# Shaping an antibody against Psb28

Our target is the photosystem II reaction center Psb28 protein of Synechococcus elongatus.

Target sequence: MSAAIQFTRGIDEPVVPDVRLTRSRDGQNGTATFYFDEPQALVGEVRQDITGMYLLDDEGELATREVKAKFINGQPAGLEAVYLMRSPEEWDRFMRFMQRYAEANGLGFTEA

Starting antibody Fv, numbered sequentially along each chain: VH: EVQLLESGGGLVQPGGSLRLSCAASGFTFDDFKMSWVRQAPGKGLEWVSSISLNLPLLYYADSVKGRFTISRDNSKNTLYLQMNSLRAEDTAVYYCARDRHFRGDPDGLTDVWGQGTTVTVSS VL: QAVLTQPASLSASPGASASLTCTLRSGISVGGYFIYWYQQKPGSPPQYLLRYYSDSIKQQGSGVPSRFSGSKDASANAGILLISGLQSEDEADYYCMIRYDNGKVFGGGTKLTVL

In silico complex, binder last:
């Protein structure tokens, strides 16, 4: 099955985010900060109730409630979401999701 | 003050390889998505490839997928394009372009382009 | 079938207005896209002008005069760049762009001549 990101359960977000990773020196903690520019959840024709960000693949769901809108001239323009990883195992699980997500969207994903 | 400077273009035979570089200065390189856009002689603009931040997602036009590889070295403020299996239709000026800021576009967004480097693929 | 279509050329007089169109392919609705516009003068790289989604969701490029504006014509399935009060320095090639299929797609460009 493909991997997808949702802001409302059952509705896939087609806009691909930019992701900034930060990891502690001992590898025990990590943060992935997502930014979605002009996502359908905000600028689509149908208003969506944003309940969180859900990362869905064959292994299941990763989720965060740390989602906030970014506004330009009082109008929503972007979504920013923060996903925390509290162990190397959670980091590895997140990276497997991102690999699958990249493949599902026809994108490259380098483990540089 | 913001500058992008491409290098590495030249004359190459079909099937050959080139590596383009783009040196960035005057801004926080790590915070921006970066793109390559090309323009064949007398033709319009064609997007080639983009790379996101340090969890890089790599984006390619269908015309170059499998032959070109985009990369970046944030410690050197440098964007790269490795071009393999070059064809005559790859002949173009290649522009390095600063895409959007990671945390969104503030009022007054500027899309900065370099001066370009010329790639000629000819036998 | 090109994703974006622009007329190859357009002429207009100094002081007049020019309306440059960017038509999306059948099956792709202009209402769902930001339309980006770029200006390119001979021997120079392109320069970003503006992007337009709606009258309430739009962004002017830094230093771009207010006489440049964007709009959409839903019946023609097109983005529009309006240049009012044309000046001789507005003579250039103009490209539209949309983010499409996880990439960027440019139109073929319009050469604007100011007579």
């Amino acid at each position: 099955m493909s991997a997808a990101i949702q802001f409302t359960r059952g509705i896939d977000e087609p806009v691909v985010p930019d992701v900034r990773l930060t990891r502690s020196r001992d590898g025990q903690n990590g943060t992935a900060t997502f930014y979605f520019d002009e996502p359908q959840a905000l600028v689509g024709e149908v208003r969506q109730d944003i309940t969180g960000m859900y990362l869905l693949d064959d292994e299941g769901e990763l989720a965060t409630r740390e989602v906030k809108a970014k506004f330009i001239n009082g109008q929503p323009a972007g979504l920013e979401a923060v996903y925390l990883m509290r162990s190397p195992e959670e980091w590895d699980r997140f990276m497997r999701f991102m690999q699958r997500y990249a493949e599902a969207n026809g994108l490259g994903f380098t483990e540089a | 003050e913001v500058q992008l400077l491409e290098s590495g273009g030249g004359l190459v035979q079909p099937g050959g390889s080139l590596r383009l570089s783009c040196a960035a200065s005057g801004f926080t390189f790590d915070d921006f998505k970066m793109s390559w856009v090309r323009q064949a002689p007398g033709k319009g603009l064609e997007w080639v490839s983009s790379i996101s931040l340090n969890l890089p997602l790599l984006y390619y036009a269908d015309s170059v997928k499998g032959r070109f590889t985009i990369s970046r070295d944030n410690s050197k403020n440098t964007l790269y394009l490795q071009m393999n299996s070059l064809r005559a239709e790859d002949t173009a000026v290649y522009y390095c372009a600063r895409d959007r800021h990671f945390r969104g576009d503030p009022d007054g967004l500027t899309d900065v382009w370099g001066q370009g480097t010329t790639v000629t693929v000819s036998s | 079938q090109a994703v974006l279509t622009q007329p190859a050329s357009l002429s207009a007089s100094p002081g007049a207005s020019a309306s440059l169109t960017c038509t999306l392919r059948s099956g792709i609705s202009v209402g769902g896209y930001f339309i980006y516009w770029y200006q390119q003068k001979p021997g120079s790289p392109p320069q970003y002008l503006l992007r337009y989604y709606s009258d309430s969701i739009k962004q002017q490029g830094s230093g771009v005069p207010s006489r440049f504006s964007g709009s959409k014509d839903a019946s023609a399935n097109a983005g529009i760049l309006l240049i009012s009060g044309l000046q001789s320095e507005d003579e250039a090639d103009y490209y539209c762009m949309i983010r499409y299929d996880n990439g960027k797609v440019f139109g073929g460009g319009t050469k604007l001549t100011v007579l």

Every structure and outcome here is a computed prediction, and none comes from an experiment.

## The heavy chain around target Asp18

With heavy-chain p.Lys33Arg + light-chain p.Tyr100His in place, our first mutant is predicted to engage the target about as well as its parent, the best design so far. Lys33 forms a salt bridge with target Asp18, whereas the arginine only grazes it. Light-chain position 100 makes no lasting contact either way. We keep the starting design.

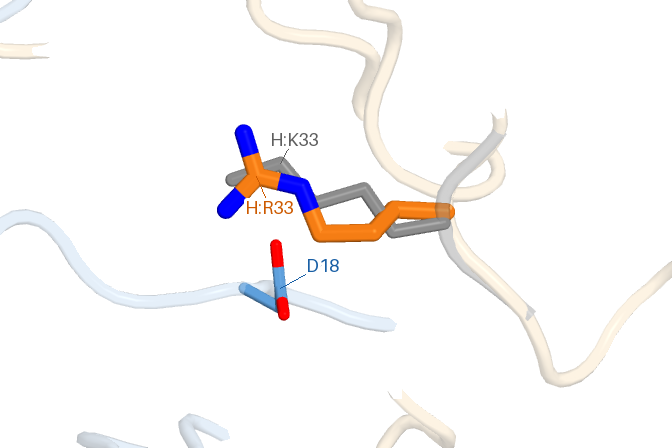
Heavy-chain p.Lys33Arg beside target Asp18, with the old side chain gray, the new one orange and the target blue. Here and below, any dashes link polar atoms that lie close in one sampled model; a bond that most other predictions lack is treated as absent in the text.

As for heavy-chain p.Asp30Glu + p.Ser52Asn, predicted binding ends up far worse. In the parent, the Asp30 backbone hydrogen-bonds to target Arg20, and Ser52 brushes target Asp18. The mutant cannot be placed reliably on the target, so we have no new contacts to explain the loss.

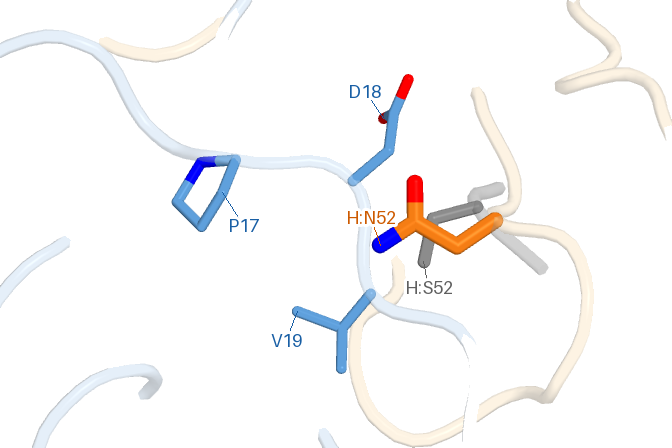
Heavy-chain p.Ser52Asn with target Pro17, Asp18 and Val19.

Applied to this binder, heavy-chain p.Lys33Arg + p.Asp105Gly + p.Asp111Ile is predicted to be beneficial. This time Arg33 keeps the salt bridge to target Asp18. Position 105 still skims target Ile72, which heavy-chain Leu109 now rests against, and position 111 stays out of contact. Shedding two negative charges may suit this acidic site, though no substitution is isolated. This mutant becomes the parent.

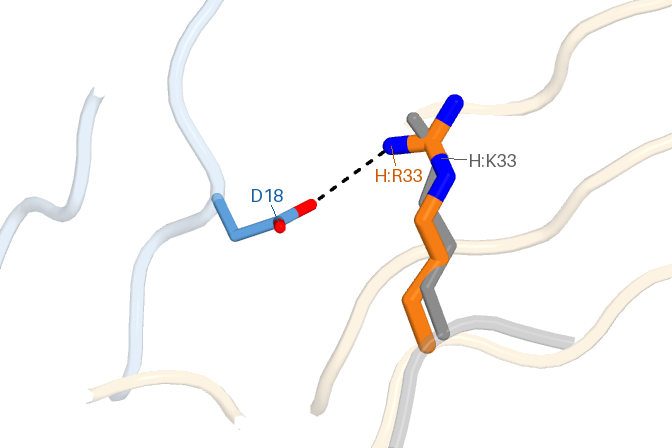
Heavy-chain p.Lys33Arg with target Asp18.

## CDR-H2 and the surrounding loops

With heavy-chain p.Asn54Val + p.Pro56Asn + p.Arg103Asp in place, modelled binding is far worse than the parent's. Valine cannot make Asn54's side-chain hydrogen bond to the backbone of target Leu21, and reversing the charge at 103 removes a salt bridge to target Glu80. Asn56 gains a hydrogen bond to target Thr110, apparently too little compensation.

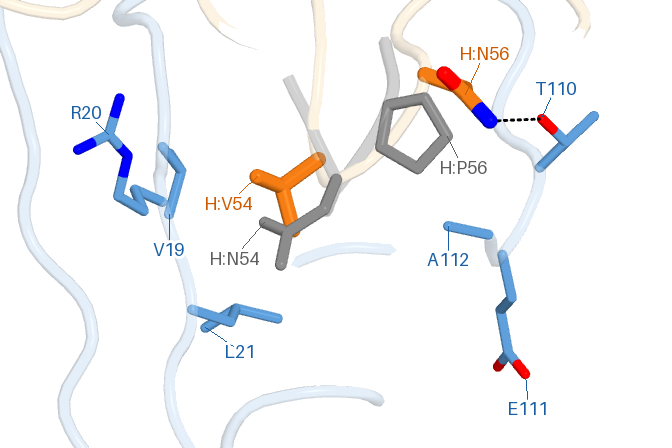
Heavy-chain p.Asn54Val + p.Pro56Asn near target Arg20, Leu21 and Thr110.

As for heavy-chain p.Gly105Asp + light-chain p.Phe34Tyr, the prediction is that binding probably worsens. Tyrosine lies against target Glu38 and Val43 just as phenylalanine does, and position 105 still hardly reaches target Ile72. These contacts explain little, although the restored negative charge may be unwelcome.

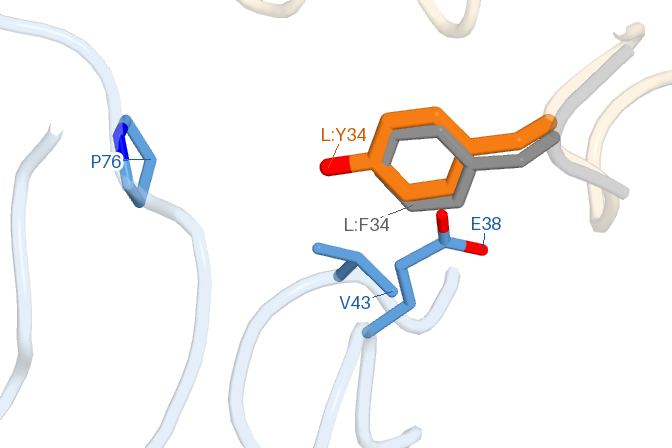
Light-chain p.Phe34Tyr with target Glu38, Val43 and Pro76.

Applied to the same parent, heavy-chain p.Leu55Gly + p.Pro56Leu is predicted to be highly detrimental. Leu55 nestles among target Val19, Leu21, Phe94, Met98 and Phe109, and glycine has no side chain to fill that hydrophobic pocket. The new Leu56 reaches part of it and shares a backbone hydrogen bond with target Thr110, but misses Phe94 and Met98, which plausibly accounts for the loss.

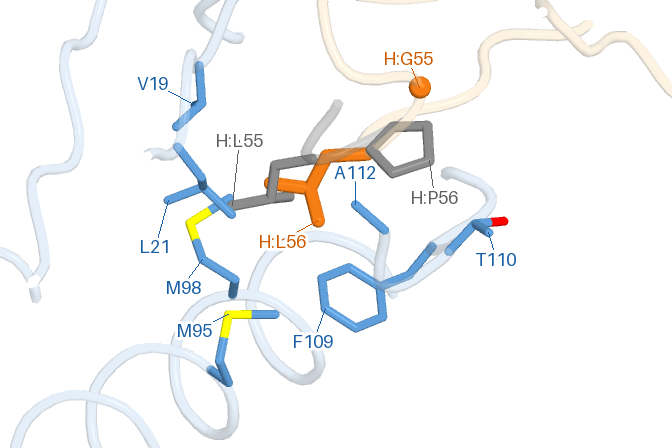
Heavy-chain p.Leu55Gly + p.Pro56Leu near target Val19, Leu21, Met98 and Phe109.

With heavy-chain p.Asp31Asn + p.Pro56Val + light-chain p.Ile57His in place, the target is probably engaged less well in the model. Val56 gains a backbone hydrogen bond with target Thr110, and light-chain His57 extends its contact from target Val43 to Leu42 and Pro76. However, Asp31's salt bridge to target Arg20 becomes an ordinary hydrogen bond, and the lost charge pairing may outweigh those gains.

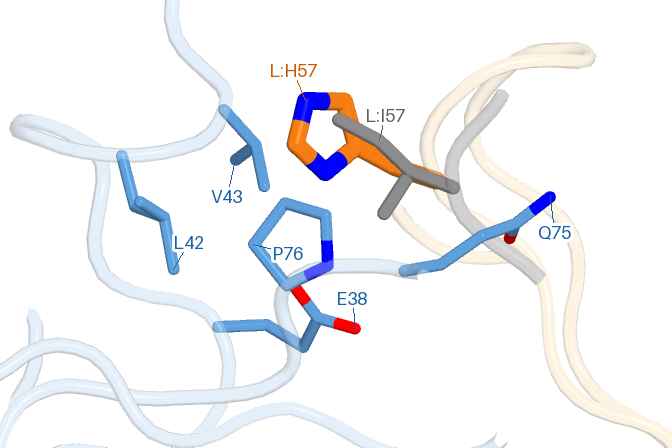
Light-chain p.Ile57His near target Leu42, Val43 and Pro76.

As for heavy-chain p.Asn54Phe + light-chain p.Phe34His + p.Tyr53Thr, computed binding ends up far worse. Two hydrogen bonds to the target's backbone disappear: heavy-chain Asn54's to Leu21 and light-chain Tyr53's to Val43. Phe54 lies instead along target residues 18 to 20 and Tyr35, while the short Thr53 loses touch. His34 hydrogen-bonds to target Glu38 but gives up Val43. Either chain could be responsible.

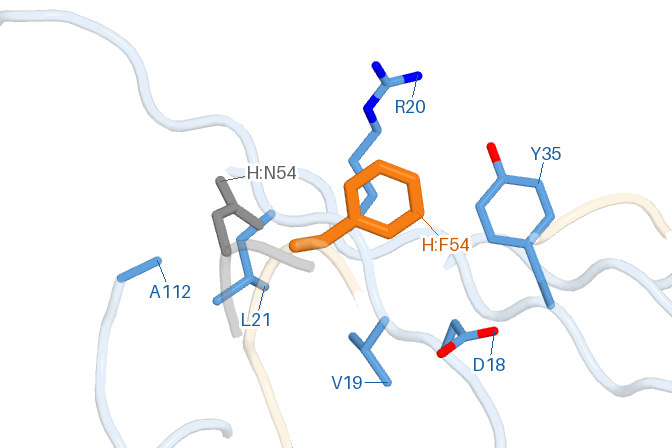
Heavy-chain p.Asn54Phe near target Asp18, Val19, Arg20, Leu21 and Tyr35.

Applied to this binder, heavy-chain p.Tyr59Phe + p.Gly105Trp is predicted to be roughly neutral. Phe59 keeps tyrosine's contacts with target Val16 and Leu107, suggesting that the hydroxyl is dispensable. Unlike glycine, Trp105 spreads over target Asp37, Glu38, Ile72 and Ala77, but heavy-chain Leu109 leaves Ile72, so we may simply be trading contacts. The parent stays.

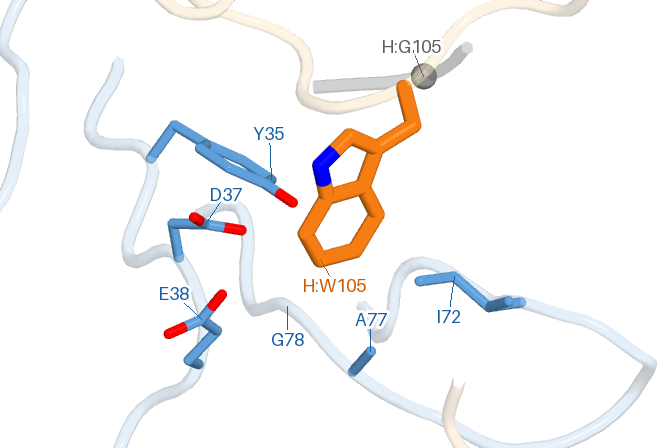
Heavy-chain p.Gly105Trp near target Asp37, Glu38, Ile72 and Ala77.

With heavy-chain p.Asn54Met + p.Tyr59Met in place, the target is expected to be engaged far less well. Again we lose the hydrogen bond from position 54 to target Leu21. Met59 merely brushes target Leu107, where the aromatic ring covers both Leu107 and Val16. Neither flexible side chain seems to settle.

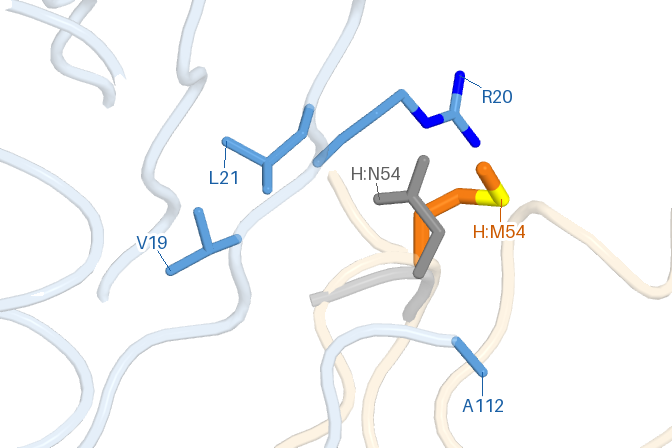
Heavy-chain p.Asn54Met with target Val19, Arg20, Leu21 and Ala112.

## The CDR3 loops

As for light-chain p.Tyr100His + p.Lys104Tyr, predicted binding ends up better. Neither position holds a target contact before or after, so the effect is presumably indirect. Elsewhere, heavy-chain Leu55 gains a backbone hydrogen bond with target Val19, while heavy-chain Arg100 loses its salt bridge to target Asp18. We carry both substitutions forward.

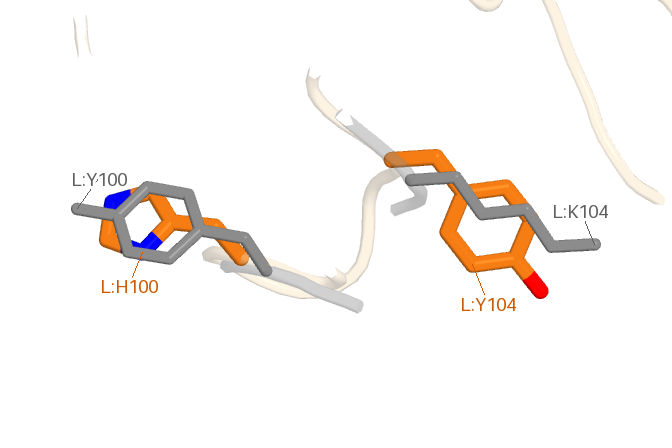
Light-chain p.Tyr100His + p.Lys104Tyr, with no target residue near enough to draw.

Applied to this new parent, heavy-chain p.Asp99His + light-chain p.Asp101Asn is predicted to benefit binding. Again, neither the old nor the new residues make lasting target contact. Heavy-chain Arg103, however, leaves the like charge of target Arg20 and pairs with target Glu80, so removing two acids may help through loop arrangement or overall charge. This mutant is now the parent.

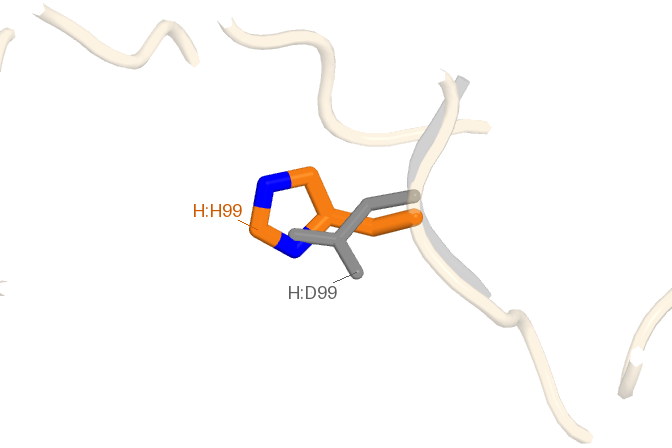
Heavy-chain p.Asp99His, with no target residue near enough to draw.

## CDR-H1 and CDR-H2

With heavy-chain p.Asp31Gln + p.Arg33Lys in place, modelled binding falls far below the parent's. The salt bridges to target Arg20 and Asp18 both fade to glancing contacts, and Arg33's hydrogen bond to the backbone of target Val16 goes too. Heavy-chain Asp30 picks up a bridge to Arg20, seemingly an inadequate replacement.

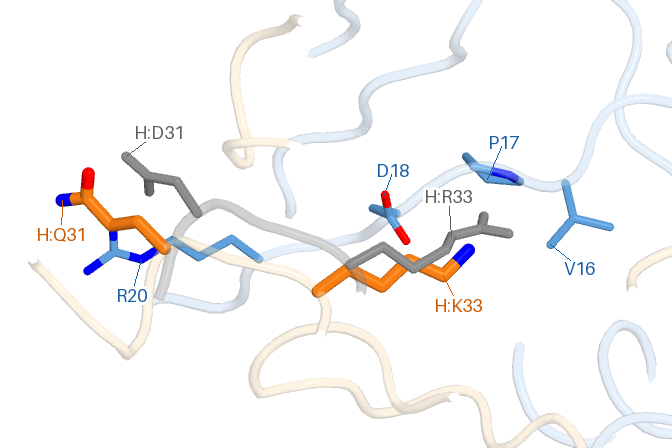
Heavy-chain p.Asp31Gln + p.Arg33Lys with target Val16, Pro17, Asp18 and Arg20.

As for heavy-chain p.Leu55Gly + p.Pro56Leu, now on the current parent, predicted binding ends up worse. Gly55 surrenders both the pocket and the backbone hydrogen bond with target Val19. Leu56 reaches target Val19 and Leu21, which proline does not, but again seems unable to stand in for its neighbour. We keep the parent.

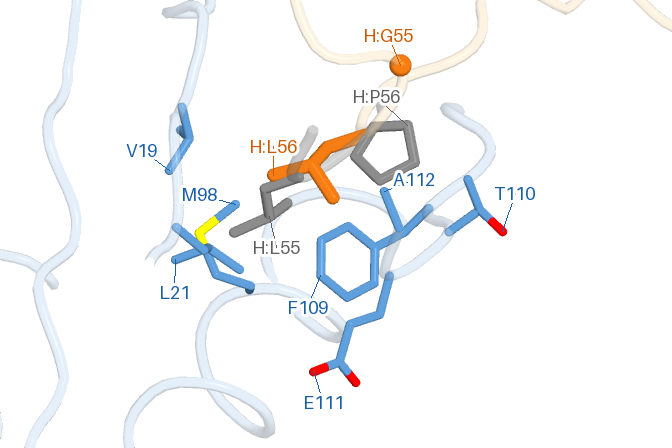
Heavy-chain p.Leu55Gly + p.Pro56Leu near target Val19, Leu21, Phe109 and Thr110.

## The whole interface

Our best design carries heavy-chain p.Lys33Arg + p.Asp99His + p.Asp105Gly + p.Asp111Ile and light-chain p.Tyr100His + p.Asp101Asn + p.Lys104Tyr. It is predicted to bind far better than the start, with a confidently modelled interface.

Final sequence: VH: EVQLLESGGGLVQPGGSLRLSCAASGFTFDDFRMSWVRQAPGKGLEWVSSISLNLPLLYYADSVKGRFTISRDNSKNTLYLQMNSLRAEDTAVYYCARHRHFRGGPDGLTIVWGQGTTVTVSS VL: QAVLTQPASLSASPGASASLTCTLRSGISVGGYFIYWYQQKPGSPPQYLLRYYSDSIKQQGSGVPSRFSGSKDASANAGILLISGLQSEDEADYYCMIRHNNGYVFGGGTKLTVL

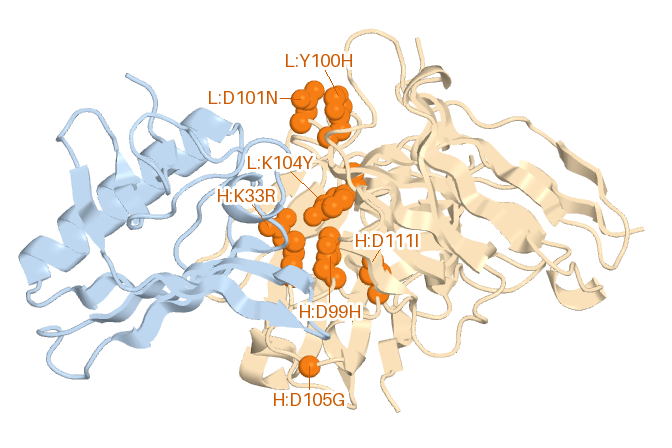
The final complex, with the target pale blue, the binder pale orange and the substituted side chains as orange spheres.

So what does Psb28 want? On the heavy chain, the predictions favor a leucine at 55 for the hydrophobic pocket, an asparagine at 54 to hydrogen-bond with the target's backbone, and an aromatic ring at 59 against target Leu107. They also favor matched charges, with heavy-chain Asp31, Arg33 and Arg103 facing target Arg20, Asp18 and Glu80, respectively. On the light chain, they favor keeping Phe34 and Tyr53 against target Val43.

Because the substitutions come in groups, each assignment is an inference. Taken together, the predictions favor trimming acidic residues that lack a partner on the target, and they argue against emptying the pocket, neutralizing salt bridges or making heavy-chain position 54 hydrophobic.